The target is an Apea-like HEPN domain-containing protein from Xanthomonadaceae.

Target sequence: MNVEHHTALKLLMAFSRIEFALKQIPEFVNGAVGNTPDTQWSAFYVHVRWNIQSQLNQEDKDLLLGTGPNDPPPMKMQVSAQHRIEFVDAPLGNGPEGDRLIDAARRVRNNLVHGGKEHARQQRYPGHDDRLARAAINVMFLAMASHPEVSQLAFYD

Starting nanobody, numbered sequentially: QVQLVESGGGLVQAGGSLRLSCAASRRTFNILSTAWFRQAPGKEREFVAKIRFLRNITTYGDSVKGRFTISRDNAEYLVYLQMDSLKPEDTAVYYCAARVVGITADEDLVKEYWGQGTQVTVSS

Structure prediction before any mutation:
């Protein structure tokens, strides 16, 4: 992904803060006592999906869901049959639009963090990756705005 | 955008009481904390009280501790400063300020907003 440094940092910080907060709430954390905790995103989706769906602007939805004519959704990073990393065009599923928007935002973050560039044969128009990153930030801000405890824990004052 | 409006200021005699209110815009879902500051003529702005919305944890400046109480009404997005046992030294413009989570990629993750202030005058 080719994302402006300020935007990339903000995306990573937003996800870092929200995941830190989620892991402090028993409903949103997985893990046995003594083990590394994992975030239960699906439980969190239940609380925030409708506000994200209703408040996110259409341009960001189109970018993240890939509903524009030249706007593919974020690719999925997965393990290939040869046990190597690959990036594929995979659907976001058939769940609520708010959940699919969060899933897309998480793909954008994962692709940035793991140095994933979409396959070299696919060209993107100028600024597409930066617009995806900004859309993902907007999703995370709306998610936090929809859950006072998460936002309070994310930004200890 | 968050707009903060203070109210409840006025003239009161020493030993009296006032209650200030800070109203936030109804579009704000995610206030982290609200604080009161005051500024007397020729002096620097002084911290008065703060309430953190998570568990309503309160903090007070030394000069007002025991006399002032900060509280909030969750349903109305209102924060109050109850000022009892007022002294002439409490005369100042009182400002509310809020720390709020940003709502778009164009904003900082946390932003600080200030009201216009309300005058409190304590006569002897």
């Amino acid at each position: 992904m080719n994302v402006e440094h300020h935007t990339a940092l903000k995306l990573l910080m937003a996800f870092s803060r929200i995941e830190f907060a989620l892991k402090q709430i028993p409903e949103f954390v997985n893990g046995a006592v003594g083990n590394t905790p994992d975030t239960q995103w699906s439980a969190f989706y239940v609380h925030v999906r409708w506000n994200i769906q209703s408040q996110l602007n259409q341009e960001d939805k189109d970018l993240l869901l890939g509903t524009g004519p030249n706007d593919p959704p974020p690719m999925k990073m997965q393990v290939s049959a040869q046990h190597r990393i690959e990036f594929v065009d995979a659907p976001l599923g058939n769940g609520p639009e708010g959940d699919r928007l969060i899933d897309a935002a998480r793909r954008v973050r994962n692709n940035l963090v793991h140095g994933g560039k979409e396959h070299a044969r696919q060209q993107r128009y100028p600024g597409h990756d930066d617009r995806l990153a900004r859309a993902a930030i907007n999703v995370m801000f709306l998610a936090m705005a929809s859950h006072p405890e998460v936002s309070q824990l994310a930004f200890y004052d | 955008q968050v707009q903060l409006v203070e109210s409840g200021g006025g003239l009161v005699q020493a030993g009296g009481s006032l209650r200030l209110s800070c109203a936030a815009s109804r579009r704000t879902f995610n206030i982290l904390s609200t604080a009161w500051f005051r500024q007397a003529p020729g002096k620097e702005r002084e911290f008065v009280a703060k309430i953190r919305f998570l568990r309503n944890i309160t903090t007070y400046g030394d000069s007002v501790k025991g006399r002032f109480t900060i509280s909030r009404d969750n349903a109305e997005y209102l924060v109050y400063l109850q000022m009892d046992s007022l002294k002439p030294e409490d005369t100042a413009v009182y400002y509310c300020a809020a720390r709020v989570v940003g709502i778009t990629a164009d904003e900082d993750l946390v932003k600080e907003y200030w009201g216009q202030g309300t005058q409190v005058t304590v006569s002897s």

All structures and binding outcomes here were computed, not measured.

## Mutant 1: position 53

Tyrosine in place of the nanobody's Phe53 left computed binding about level with the starting design, our initial reference. Both rings in this CDR2 position only grazed the target's Gln152, so the added hydroxyl apparently had little to offer. Phenylalanine stayed.

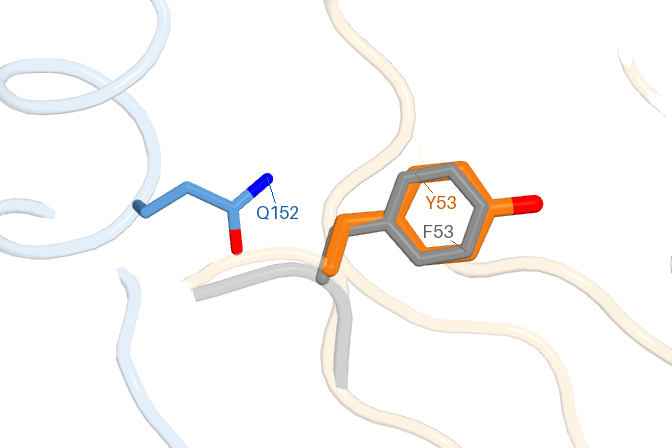
Tyrosine (orange) in place of Phe53 (gray), with the target's Gln152 (blue). These views use one predicted model apiece and draw its polar contacts as dashes; the text follows the consensus of the predictions, so the two can differ.

## Mutant 2: positions 53 and 106

With isoleucine in place of Phe53 and arginine in place of Asp106, predicted affinity decreased. No reliable pose emerged, and both changes were dropped. Asp106 in CDR3 had formed a salt bridge with the target's Arg134, so arginine probably brought like charges together, though its effect was not isolated.

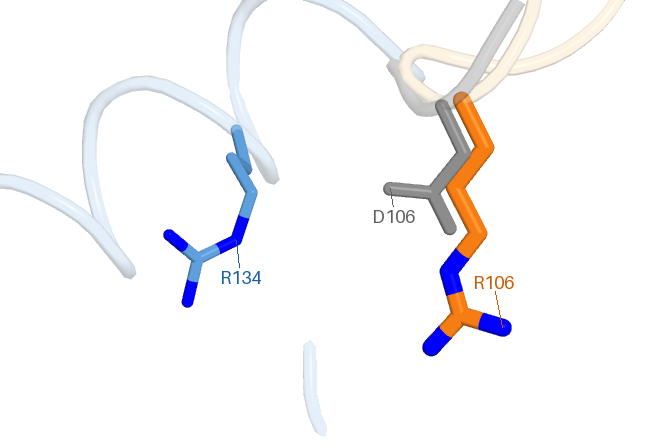
Arginine in place of Asp106, with the target's Arg134.

## Mutant 3: positions 101 and 110

Tryptophan in place of Val101, together with alanine in place of Val110, produced a large predicted loss. Both CDR3 valines had rested against the target's Phe155. Tryptophan may have crowded that patch while alanine underfilled it, but the pose was too uncertain to tell. The valines remained.

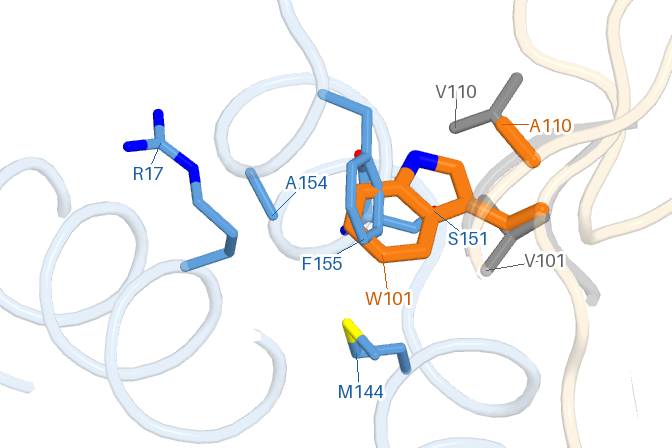
Tryptophan in place of Val101 and alanine in place of Val110, laid onto the reference pose near the target's Phe155.

## Mutant 4: position 52

Histidine in place of Arg52 made little difference to computed binding. This CDR2 residue traded a hydrogen bond to the backbone of the target's Asp157 for packing against neighboring Tyr156. The nanobody's Arg99 also gained a hydrogen bond to the backbone of the target's Phe155, perhaps helping to compensate. The reference kept arginine.

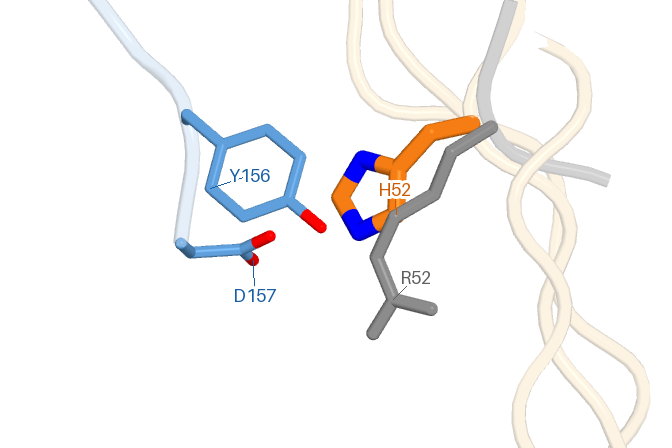
Histidine in place of Arg52, with the target's Tyr156 and Asp157.

## Mutant 5: position 102

Computed binding went down sharply with arginine in place of Gly102. The CDR3 glycine had only brushed the target's Phe141, and the mutant could not be placed with confidence. The loop may need glycine's small size or unusual backbone freedom here, and glycine was retained.

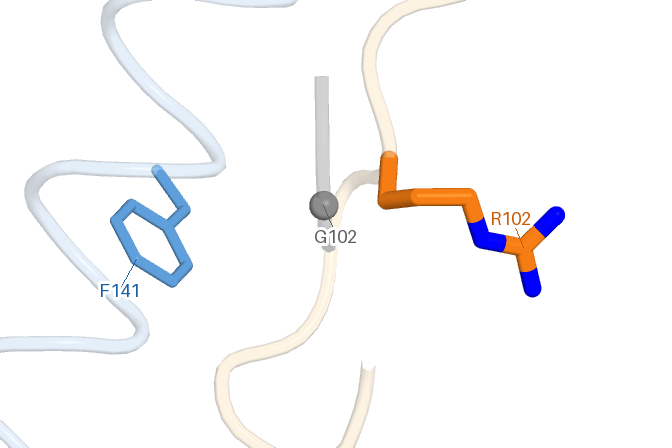
Arginine in place of Gly102, with the target's Phe141.

## Mutant 6: positions 54 and 109

Asparagine in place of Leu54 and methionine in place of Leu109 gave a predicted gain, and this mutant became the reference.

In CDR2, leucine had touched the target's Gln152 and Leu153, with a backbone hydrogen bond to Gln152. Asparagine also hydrogen-bonded to Gln152 but lay against Pro148 and Glu149, a plausible fit for a small polar residue. In CDR3, flexible methionine kept leucine's contacts with the target's Phe141 and Phe155, while exchanging Ala14 for Met13 and Arg17. CDR1 contacts rearranged too, so neither change can take sole credit.

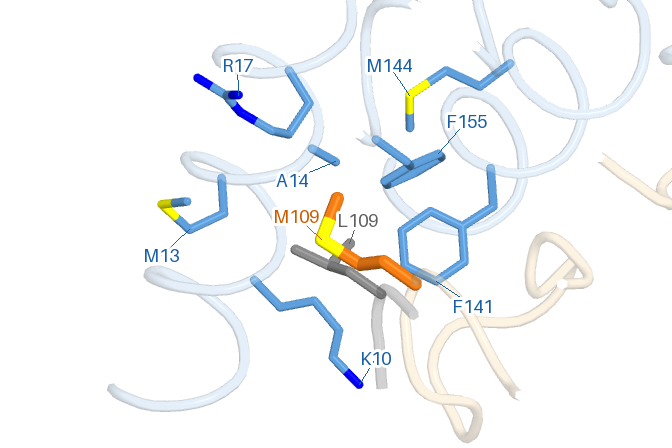
Methionine in place of Leu109, with the target's Met13, Ala14, Arg17, Phe141 and Phe155.

## Mutant 7: positions 29 and 109

The modelled interface deteriorated badly with serine in place of Phe29 and phenylalanine in place of Met109. In CDR1, Phe29 had covered the target's Gln55, Ala145 and Ser146, whereas little serine scarcely reached Ala145. The new ring at 109 still found hydrophobic partners, but the nanobody lost Lys50's salt bridge to the target's Asp157 and Asn54's hydrogen bond to Gln152. Either change could have unsettled the fit, and neither was kept.

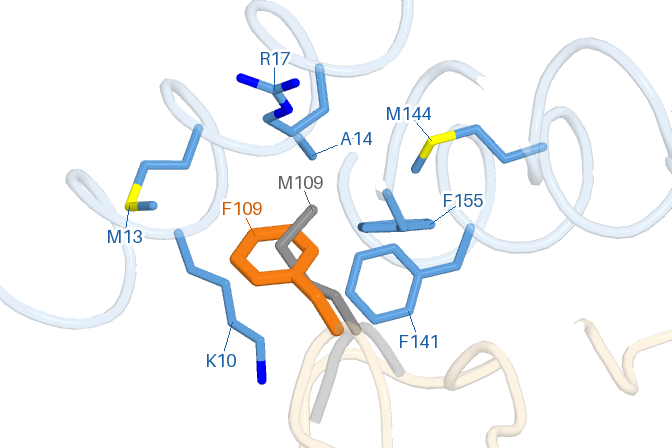
Phenylalanine in place of Met109, with the target's Lys10, Met13, Ala14, Phe141 and Phe155.

## Mutant 8: position 32

Isoleucine in place of Leu32 was far inferior by the score and was discarded. This CDR1 position still touched the target's Phe155 and Asp157 but no longer Ser151. The nanobody's Phe29 also lost contacts, and Arg52 its hydrogen bond to the target. The two isomers differ only in branching, which suggests that shape matters greatly here.

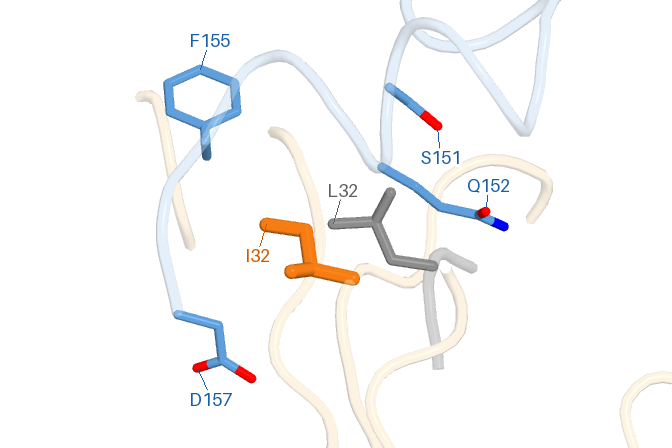
Isoleucine in place of Leu32, with the target's Ser151, Phe155 and Asp157.

## Mutant 9: positions 29 and 99

With isoleucine in place of Phe29 and proline in place of Arg99, predicted affinity decreased steeply. No dependable pose was found, and the reference stood. The pair removed both a well-packed aromatic ring and a CDR3 salt bridge to the target's Asp157. Proline may also have distorted the loop, but these effects cannot be separated.

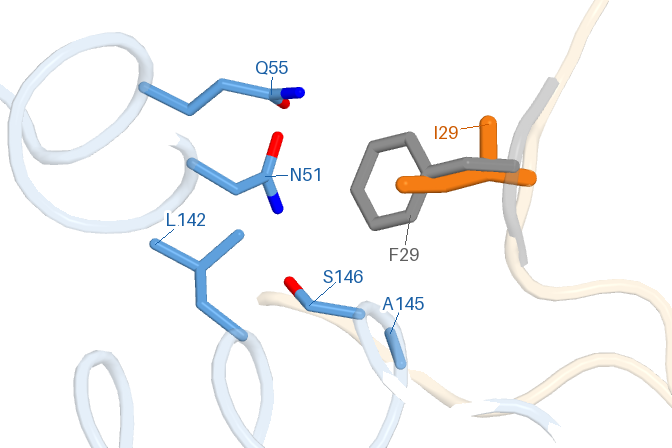
Isoleucine in place of Phe29, with the target's Gln55, Ala145 and Ser146.

## Mutant 10: position 52

Tyrosine in place of Arg52 brought a predicted loss, so arginine stayed. The ring lay against the target's Gln152 and Asp157 without arginine's hydrogen bond to the Asp157 backbone. Histidine had given up that bond harmlessly in the earlier reference, so the missing bond alone does not explain the result.

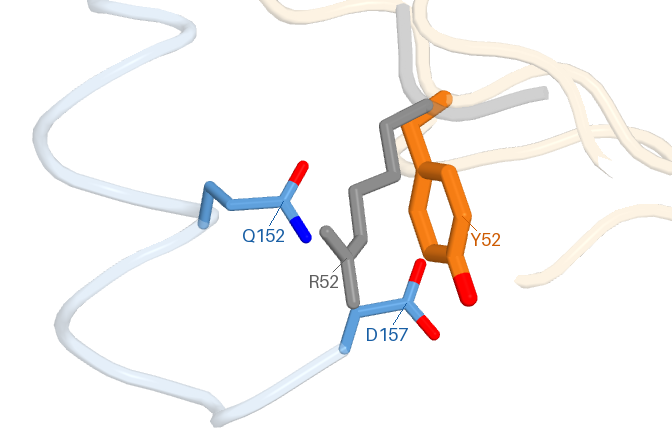
Tyrosine in place of Arg52, with the target's Gln152 and Asp157.

## Mutant 11: position 33

Computed binding went down with arginine in place of Ser33. The CDR1 serine's hydrogen bond to the target's Asp157 became a salt bridge, but the nanobody's Leu32 lost touch with that aspartate. With the nanobody's Lys50, Arg52 and Arg99 already around it, another long, positive side chain may have been excessive. Serine remained.

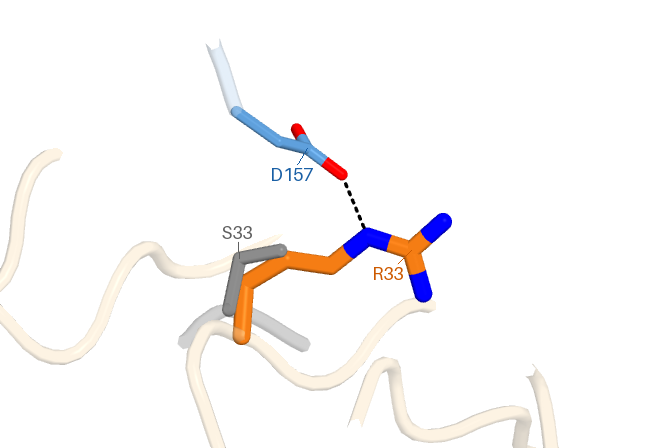
Arginine in place of Ser33, with the target's Asp157.

## Mutant 12: position 53

Glutamate in place of Phe53 improved the modelled interface, making this mutant the new reference. Phenylalanine had made no consistent target contact, whereas glutamate settled against the target's Pro148. The nanobody's Arg52 also gained contact with the target's Gln152, while Met109 lost Arg17. Glutamate formed no salt bridge with the target, so the benefit may have come from packing, or from a polar residue suiting the interface's edge.

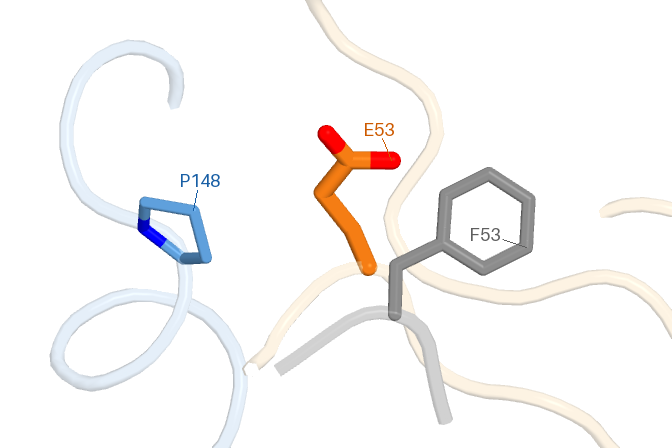
Glutamate in place of Phe53, with the target's Pro148.

## Mutant 13: position 32

A large predicted loss followed from arginine in place of Leu32. Leucine had nestled among the target's Ser151, Phe155 and Asp157, while the mutant had no trustworthy pose. As with isoleucine, a poor fit seems likely, this time with a charge to accommodate as well. Leucine was kept.

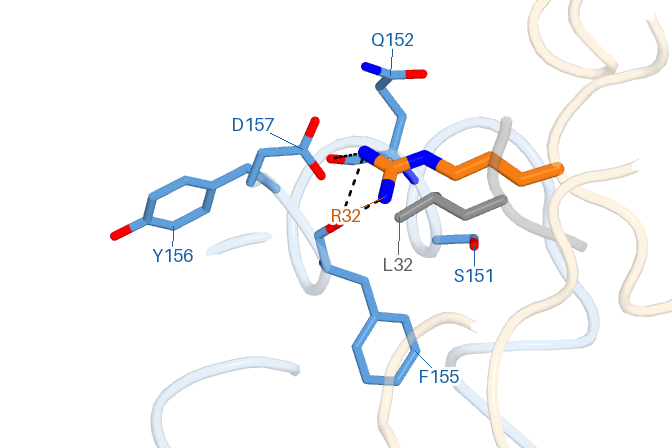
Arginine in place of Leu32, with the target's Ser151, Phe155 and Asp157.

## Mutant 14: positions 52 and 101

Lysine in place of Arg52, combined with aspartate in place of Val101, was much inferior by the score. Lysine hardly reached the target's Asp157, losing arginine's hydrogen bond. Aspartate kept valine's contact with the target's Phe155, left Ala145 and formed a salt bridge with Arg17. However, the pose shifted, and the nanobody's Phe29, Leu32 and Glu53 each lost a contact. The new bridge apparently could not compensate, and both changes were dropped.

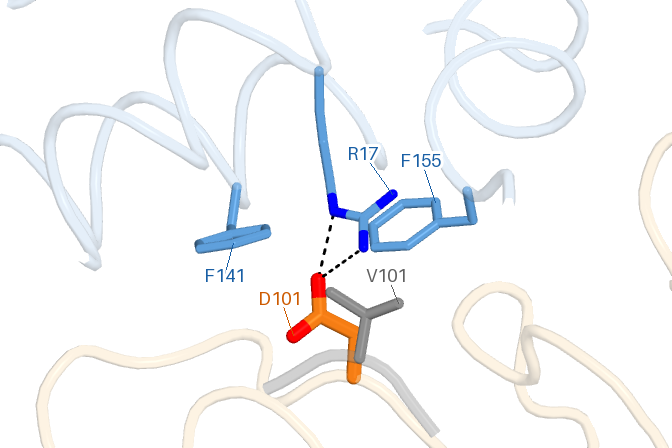
Aspartate in place of Val101, with the reference laid onto the new pose near the target's Arg17, Phe141 and Phe155.

## Mutant 15: positions 32 and 53

With arginine in place of Leu32 and isoleucine in place of Glu53, computed binding went down heavily, and neither change was kept. Leucine had touched the target's Ser151, Phe155 and Asp157, and glutamate its Pro148, but the mutant's pose was unresolved. Arginine alone had already caused a large predicted loss, so this says little about isoleucine.

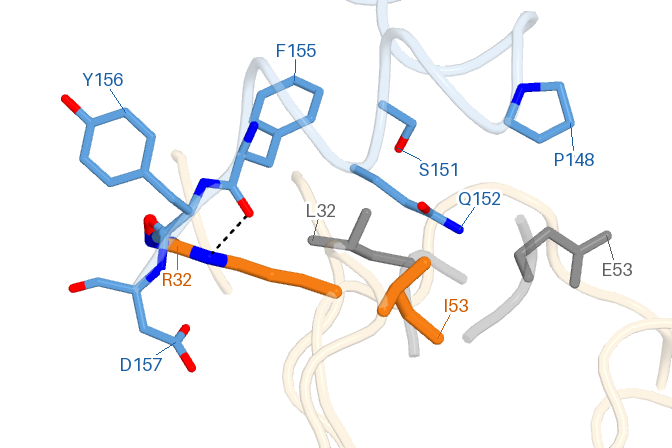
Arginine in place of Leu32 and isoleucine in place of Glu53, with the target's Pro148, Ser151, Phe155 and Asp157.

## What this target wants

Mutant 12 was the best design, carrying glutamate in place of Phe53, asparagine in place of Leu54 and methionine in place of Leu109. Its interface was confidently modelled, and its predicted binding was far better than the starting nanobody's.

Final sequence: QVQLVESGGGLVQAGGSLRLSCAASRRTFNILSTAWFRQAPGKEREFVAKIRENRNITTYGDSVKGRFTISRDNAEYLVYLQMDSLKPEDTAVYYCAARVVGITADEDMVKEYWGQGTQVTVSS

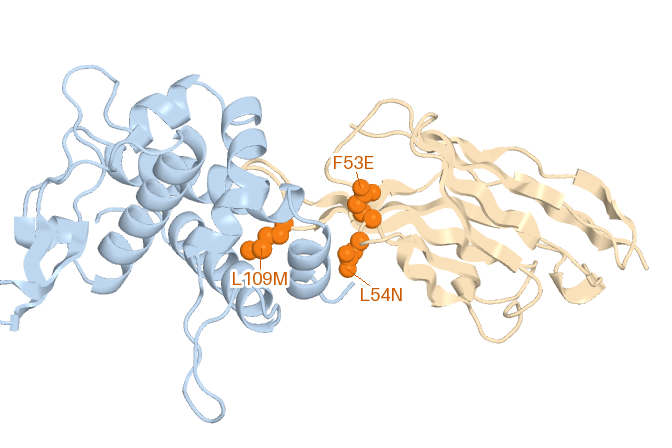
The final complex, with the target pale blue, the nanobody pale orange and the changed side chains as orange spheres.

The predictions favor closely fitted, nonpolar side chains around the target's Phe155: the nanobody's Leu32, Val101, Met109 and Val110. Nearby, they favor aromatic Phe29 against the target's Gln55 and Ala145, and polar residues at nanobody positions 53 and 54 beside the target's Pro148.

Complementary charges and hydrogen bonds completed the modelled interface. The nanobody's Ser33, Lys50, Arg52 and Arg99 surrounded the target's Asp157. Its Asp106 paired with the target's Arg134, while the backbone at 105 and 107 hydrogen-bonded to Lys10.

The predictions argue against reshaping Leu32, putting tyrosine at 52, or introducing arginine at 33 or 102. They also discourage trading established packing for a new salt bridge: both mutants that gained one lost contacts elsewhere, and their computed binding went down.